The target is U6 snRNA-associated Sm-like protein LSm6.

Target sequence: MAEQEAAPAAPIGSPSDFLKNTVGQLVSVRLNSGVDYRGILSCLDAYLNIAMEQTEEVVNGQVRNRYGDSFIRGNNVLYISKVTTS

Starting nanobody, numbered sequentially along its chain: EVQLVESGGGLVQPGRSLTLSCAASGFIFNVKDVGWYRQAPGKQRELVAAILKTIPLFADSVKGRFTISRDNAKNSIYLQMNSLRPEDTALYYCAIVILRGPGPYDGPSDMYWGQGTQVTVSS

Modelled complex:
């Protein structure tokens, strides 16, 4: 029976690996305009353009608009964060 | 050989600020990504902030409080930590990812780490 108590430490990936592993998960994207978008990361291209699903505009912790699928050019992005559920 | 040296850590009170610096030396060519990671006692090392090409990336726990910047002329990477909390206490590591050749952003690369600088936030 395999012990589950002390699993080997996962290799620490690059920042790009971290974002790739976030595909299918919830992310928050702050645009240069100052607007936050939250949605499911669906893909990244080699130019760091971002495709998202179920995209919501979030202001002060509240959803203000919903847009469905969205595409965000990398040069409009101020920053990205992974949304944690806890 | 590429070497990274972090500095700027220390003991600070909650709510205060610190700036971490990471000086890179050696043959540094075609930097793909830069990042700051942290490891608290008994926890796995986690990504805190990074710049992927030109795009900053933050862990949810630090967004809005931390910023990251890069000075290519000085081969230096900075983490500005504001509104520090006791849970930010950790050993902070700098990392850079260097492309092996003049290729696309998603080409082969190597990752380099510093030895870490301790940040302790307590009253």
């Amino acid at each position: 029976m395999a012990e589950q108590e002390a699993a080997p430490a996962a290799p620490i990936g690059s920042p790009s690996d971290f974002l790739k592993n976030t595909v299918g998960q919830l992310v928050s994207v702050r645009l240069n305009s100052g607007v936050d978008y939250r949605g499911i990361l669906s893909c990244l291209d080699a130019y760091l353009n971002i495709a998202m699903e179920q995209t919501e505009e979030v202001v002060n912790g509240q959803v203000r608009n919903r847009y469905g699928d969205s595409f965000i050019r990398g040069n409009n992005v101020l920053y990205i964060s992974k949304v944690t559920t806890s | 050989e590429v070497q990274l040296v972090e500095s700027g850590g220390g003991l600070v009170q909650p709510g205060r600020s610190l700036t971490l610096s990471c000086a890179a030396s050696g043959f540094i060519f075609n930097v793909k990504d830069v990042g700051w990671y942290r490891q608290a006692p008994g926890k796995q090392r986690e990504l805190v902030a990074a710049i992927l090409k030109t795009i900053p990336l933050f862990a949810d726990s630090v967004k809005g409080r931390f910023t990251i910047s890069r000075d290519n002329a000085k081969n230096s990477i900075y983490l500005q930590m504001n509104s520090l909390r006791p849970e930010d206490t950790a050993l902070y590591y700098c990392a850079i990812v260097i492309l092996r050749g003049p290729g696309p952003y998603d080409g082969p690369s190597d990752m380099y780490w510093g030895q870490g600088t301790q940040v302790t936030v307590s009253s």

Every structure and binding outcome described here is computed rather than measured.

The first variant carries P56->L in the binder's CDR2, and per the model it probably boosts affinity. P56 lies against target L78 and Y79 and forms a backbone hydrogen bond with target I80. L56 keeps that bond and the Y79 contact, and adds a backbone bond to target L78. Proline has no amide hydrogen to donate, so replacing it plausibly lets CDR2 pair more fully with this target strand. Nearby, binder L52 and K53 reach target L48, although the losses include the backbone bond from binder F58 to target I80. This variant becomes the current lead.

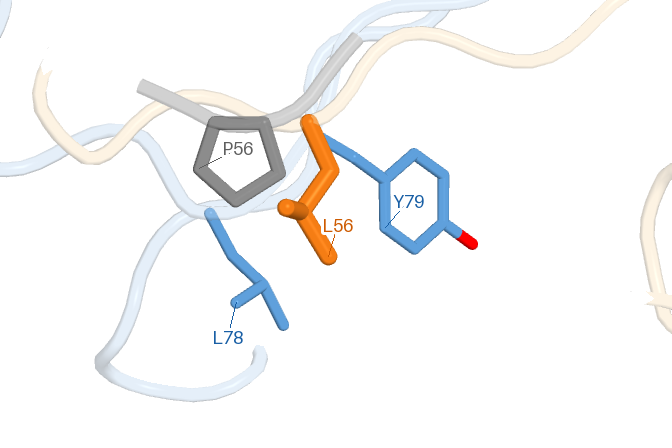
P56->L beside target L78 and Y79, with the old side chain in gray, the new one in orange and target residues in blue. The close-ups each come from a single predicted structure, whose polar contacts are dashed; a bond that most other predictions lack is treated as absent in the text.

With L52->Q in CDR2, predicted target engagement is greatly reduced relative to the current lead. L52 sits among target P15, S16, L19 and L48, whereas the glutamine variant cannot be placed reliably on the target. This patch is mostly nonpolar, and a polar amide would probably shed water there without finding adequate hydrogen-bond partners.

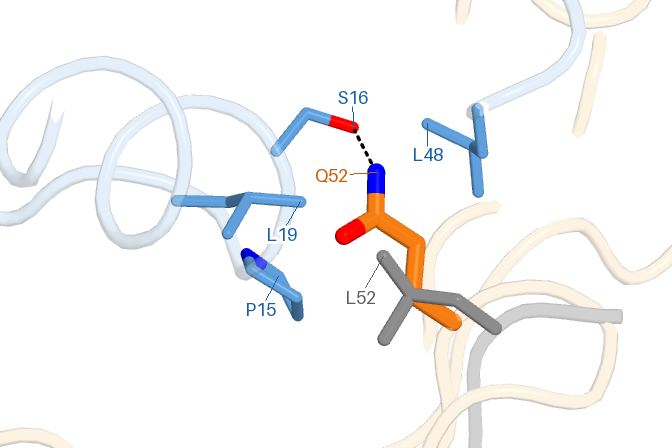
L52->Q with target P15, S16, L19 and L48.

By the model's reckoning, the M111->N variant is a much weaker binder than the current lead. M111, in CDR3, rests against target S14, just before a helix. With asparagine, no dependable binding mode emerges. The shorter, polar side chain may lack the reach and nonpolar surface needed to cover this stretch of loop.

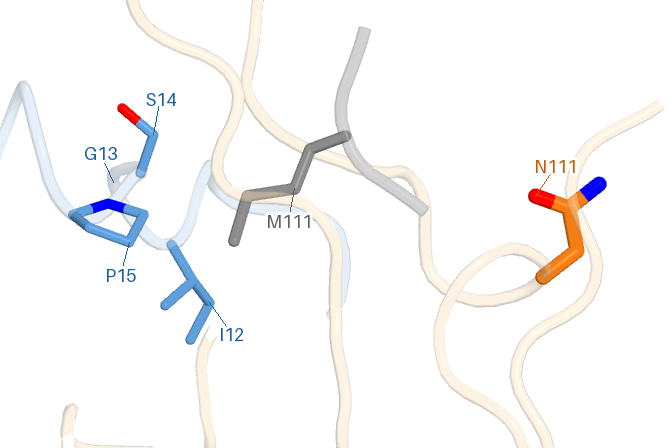
M111->N laid onto the earlier design's pose, with target I12, G13, S14 and P15.

The CDR2 edit L56->T probably lowers affinity, according to the model. Threonine preserves the backbone bonds to target L78 and I80 but gives up leucine's contact with target Y79. Strand pairing therefore seems to be only part of what this position offers, with the side chain contributing too.

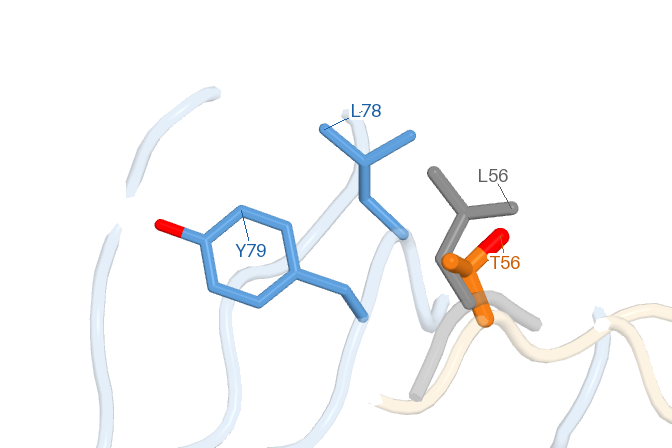
L56->T with target L78 and Y79.

For L57->I, also in CDR2, modelled engagement improves on the current lead. L57 touches target L19 and I80, and isoleucine adds target F18. Binder F58 also recovers its backbone bond to target I80, and binder D60 bonds to the backbone of target T84. Moving the side-chain branch closer to the main chain may both fit this hydrophobic surface and favor an extended strand. The current lead now carries P56->L + L57->I.

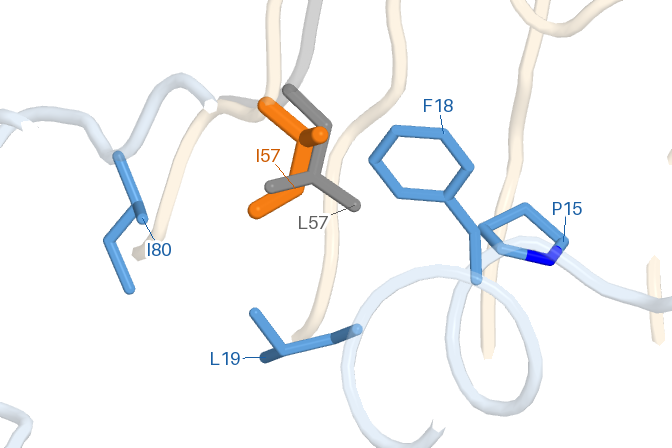
L57->I with target P15, F18, L19 and I80.

The T54->K variant is computed to be a weaker binder than the current lead. T54, in CDR2, only grazes target G74, N75, V77 and L78, while lysine settles against target N75. The contacts do not explain the decline, but they show that a closer contact need not improve a design.

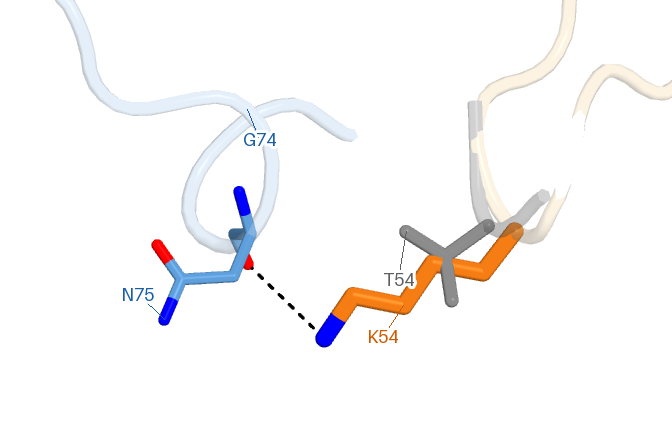
T54->K with target G74 and N75.

Per the model, A50->L in CDR2 probably lowers affinity sharply. The alanine methyl group meets target P15, and the leucine variant has no convincing docked arrangement. A likely reason is lack of room: where two surfaces already meet closely, extra bulk holds them apart even when its chemistry matches.

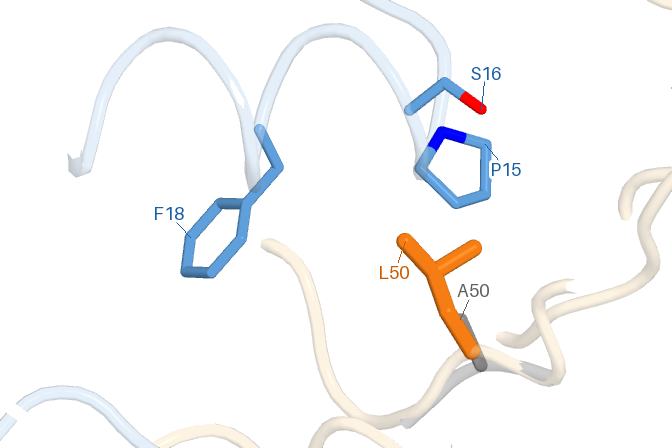
A50->L superimposed on the earlier design's pose, with target P15, S16 and F18.

The predicted effect of F58->Y in CDR2 is reduced engagement relative to the current lead. Either ring lies against target Y79, but tyrosine loses the backbone bond to target I80. Binder I57 also parts from target I80, and binder D60 loses its bond to the backbone of target T84. Accommodating the added hydroxyl may nudge the paired strand out of position.

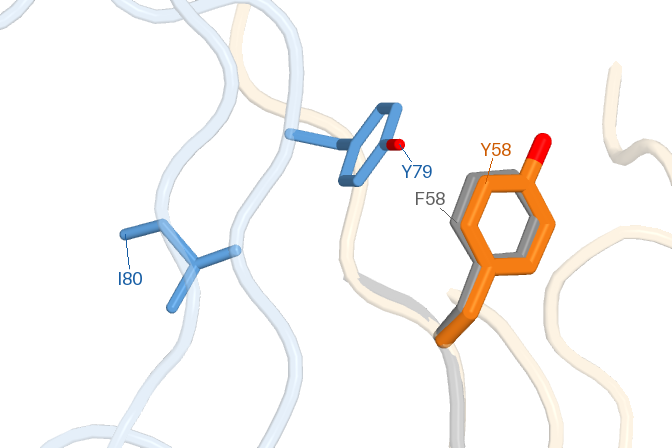
F58->Y with target Y79 and I80.

By the model's reckoning, the D33->E variant binds about as well as the current lead. D33, in CDR1, touches target P15 and hydrogen-bonds to the backbone and side chain of target S16. Glutamate retains all of this and also presses against S16, while nearby hydrophobic contacts shift. A carboxylate of either length appears to serve, and the current lead keeps D33.

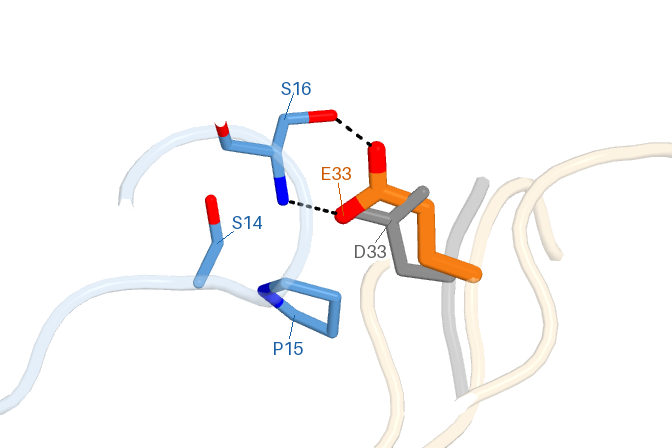
D33->E with target S14, P15 and S16.

In the model, A50->W probably causes a large drop in affinity. In place of alanine's close fit against target P15, there is no trustworthy complex to inspect. Aromatic tryptophan fares like aliphatic leucine, which supports the inference that size is the constraint at this CDR2 position.

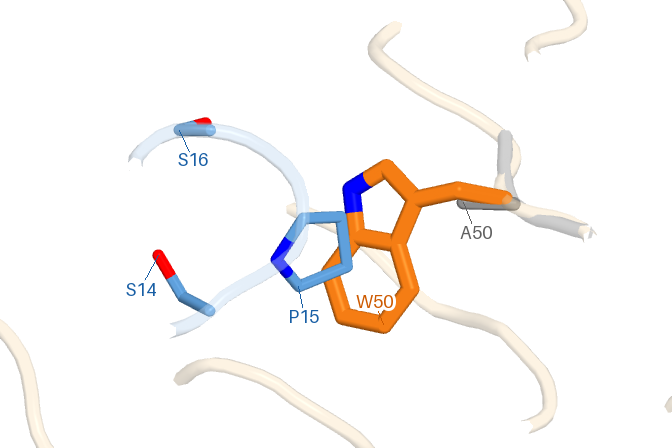
A50->W laid onto the earlier design's pose, with target S14, P15 and S16.

With L52->I, computed engagement falls below that of the current lead. Isoleucine keeps target P15 and L19 but trades target S16 for L48. Binder I55 loses target G74, and binder D60 loses its bond to the backbone of target T84. The penalty is milder than for glutamine, suggesting that nonpolar character matters most here and that shape refines the fit.

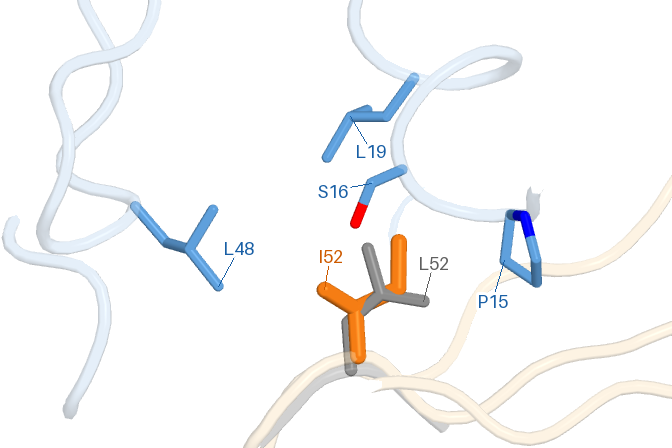
L52->I with target P15, S16, L19 and L48.

The V34->T variant is predicted to be about as good a binder as the current lead. Both side chains at this CDR1 position merely brush target P15, which may explain why the added polarity matters little. Elsewhere, binder D106 gains target A46 and binder I57 loses target I80. The edit is not carried forward.

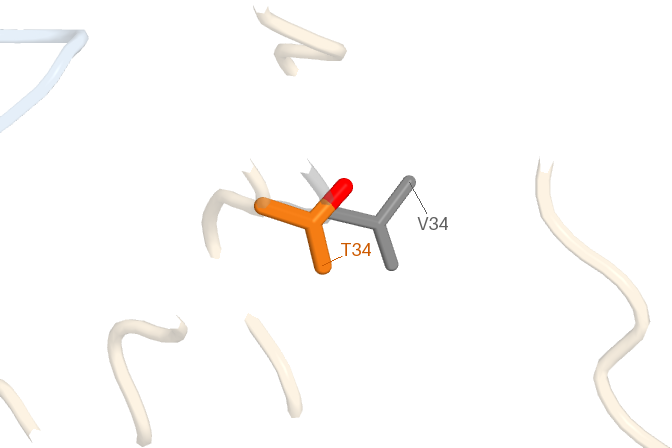
V34->T, with no target residue near enough to be drawn.

Per the model, I57->R probably lowers affinity a great deal. Isoleucine nestles against target F18, L19 and I80, while the arginine variant finds no well-defined position on the target. Those hydrophobic side chains offer nothing to offset a charge, so burying a long, cationic residue among them is likely to be costly.

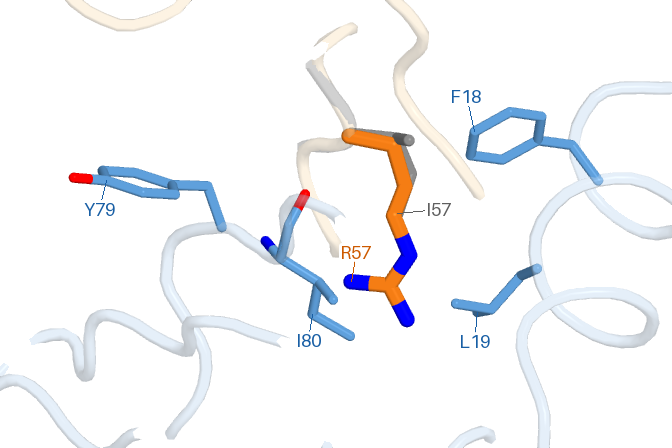
I57->R superimposed on the earlier design's pose, with target F18, L19, Y79 and I80.

For D33->N, expected engagement is far below that of the current lead. Aspartate bonds to target S16, but with asparagine the whole complex becomes uncertain. Because asparagine is nearly the same size and glutamate is tolerated, charge is the likely difference. Target S16 lies at the start of a helix, where exposed backbone amides generally welcome a negative group.

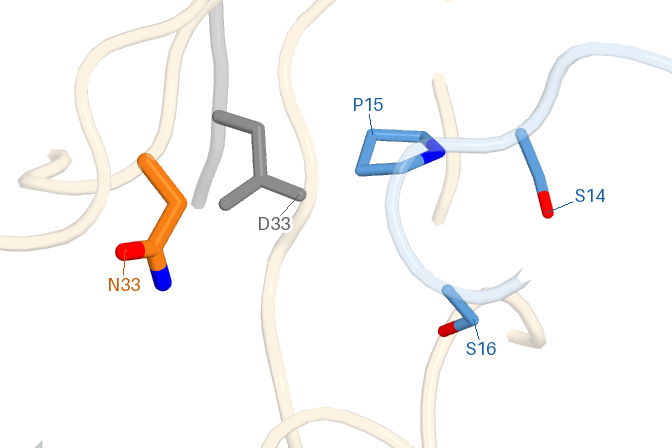
D33->N with target S14, P15 and S16.

The model rates the D33->P variant a much weaker binder than the current lead. It yields no credible placement to compare with aspartate's hold on target P15 and S16. Proline has no side-chain group to accept hydrogen bonds, and its ring may also distort the CDR1 backbone.

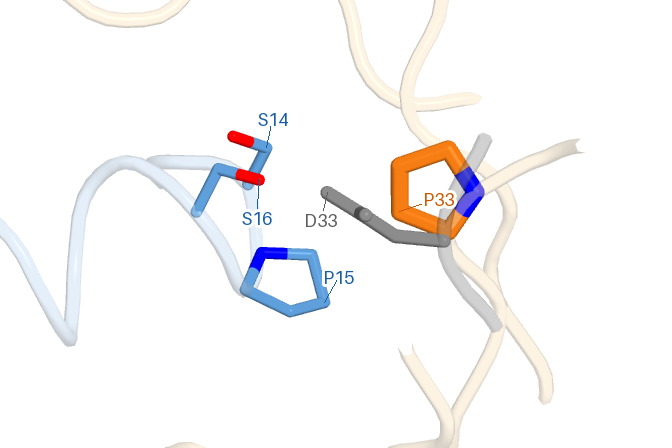
D33->P laid onto the earlier design's pose, with target S14, P15 and S16.

L56->T, now made with I57 present, probably lowers affinity in the model. The backbone bonds to target L78 and I80 persist, and this time so does the Y79 contact, but packing against target L78 disappears. Binder L47, I55 and I57 lose target P15, G74 and L19, respectively, while binder D106 gains target A46. Loss of Y79 thus cannot explain both threonine results; more plausibly, leucine covers the strand better overall.

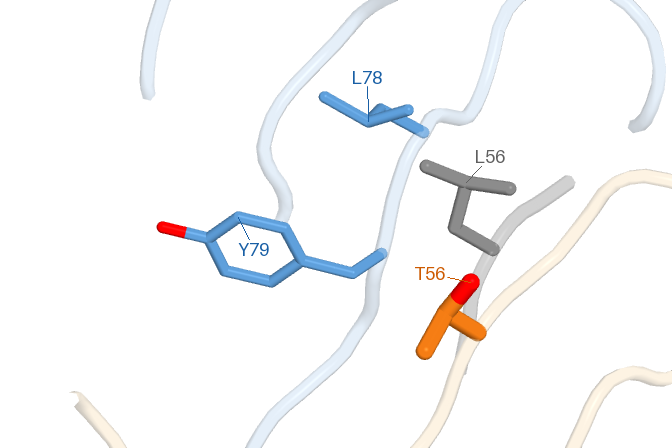
L56->T beside target L78 and Y79.

The computed effect of K32->A in CDR1 is reduced engagement relative to the current lead. Lysine only skims target S16, and alanine makes no lasting contact. However, neighboring binder D33 loses its contact with target P15 and its bonds to S16. New CDR3 contacts with target A46 and Y47 apparently do not compensate. K32 may act indirectly, by helping to position D33.

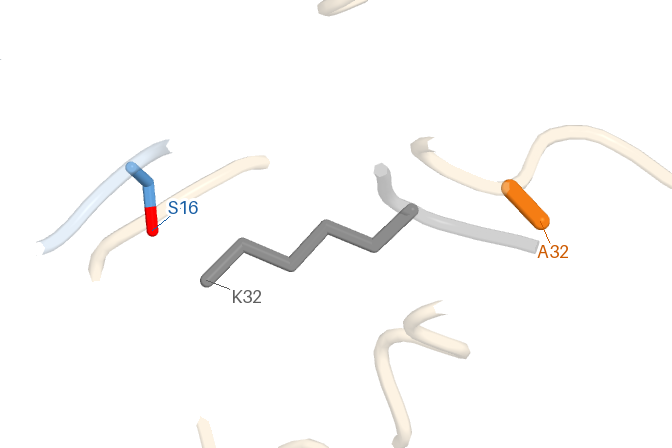
K32->A with target S16.

By the model's reckoning, the A59->I variant is a stronger binder than the current lead. A59, in CDR2, has no consistent contact with the target, whereas isoleucine reaches target F18. Binder L52 also regains target L48. The larger nonpolar side chain seems to fill unused space beside the aromatic ring. The edit joins the current lead.

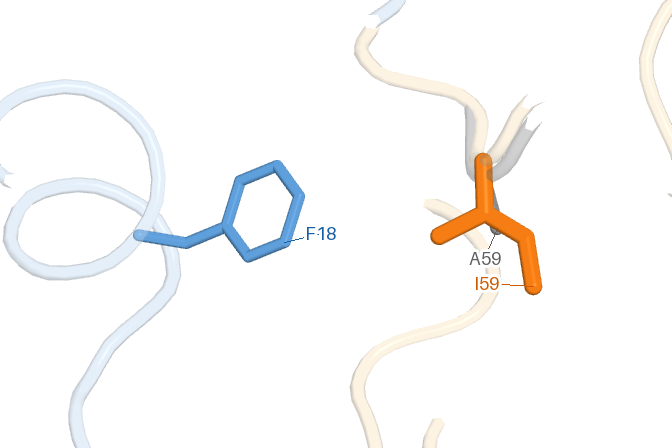
A59->I with target F18.

Per the model, I57->M probably lowers affinity. In the current lead, I57 contacts target F18 and L19. Methionine keeps these and adds target P15, but binder L52 loses target L48. Taken with the leucine and arginine results, this suggests that the position prefers a nonpolar, beta-branched side chain to a more flexible one.

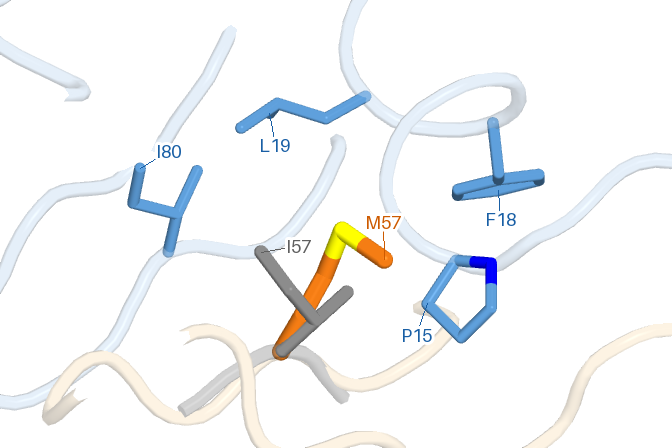
I57->M with target P15, F18, L19 and I80.

The best design overall is P56->L + L57->I + A59->I. It is predicted to bind far better than the starting nanobody, with moderate confidence in the modelled interface.

Final sequence: EVQLVESGGGLVQPGRSLTLSCAASGFIFNVKDVGWYRQAPGKQRELVAAILKTILIFIDSVKGRFTISRDNAKNSIYLQMNSLRPEDTALYYCAIVILRGPGPYDGPSDMYWGQGTQVTVSS

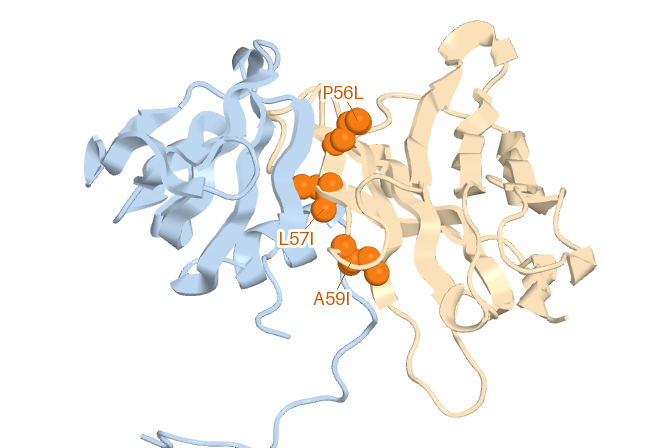
The whole final complex, with the target in pale blue, the binder in pale orange and side chains that differ from the start as orange spheres.

The predictions favor a binder whose CDR2 pairs with the target's L78 to I80 strand while covering the hydrophobic face of the helix bearing P15, F18 and L19. Among the residues tried, binder position 56 does best with leucine, which supplies both a backbone amide hydrogen and nonpolar bulk. Isoleucine is preferred at 57 and 59, where it reaches target F18, phenylalanine at 58 against target Y79, and leucine at 52. At the start of the target helix, the predictions favor a small residue, alanine, at binder position 50 and a carboxylate at 33, with K32 kept beside it. Methionine is preferred at binder position 111, over target G13 and S14. Binder Y37, R45 and W113 surround target I12, and binder L47, I55, D60, K63 and Y105 are also part of the modelled interface, although no variant tests them.

The edits to avoid most, according to the predictions, are added bulk at binder position 50, loss of the negative charge at 33, and polar or charged replacements at 52, 57 and 111. Smaller penalties attend alanine at 32, lysine at 54 and threonine at 56, and even the conservative edits L52->I, I57->M and F58->Y. This surface appears to select for side-chain shape as well as chemistry.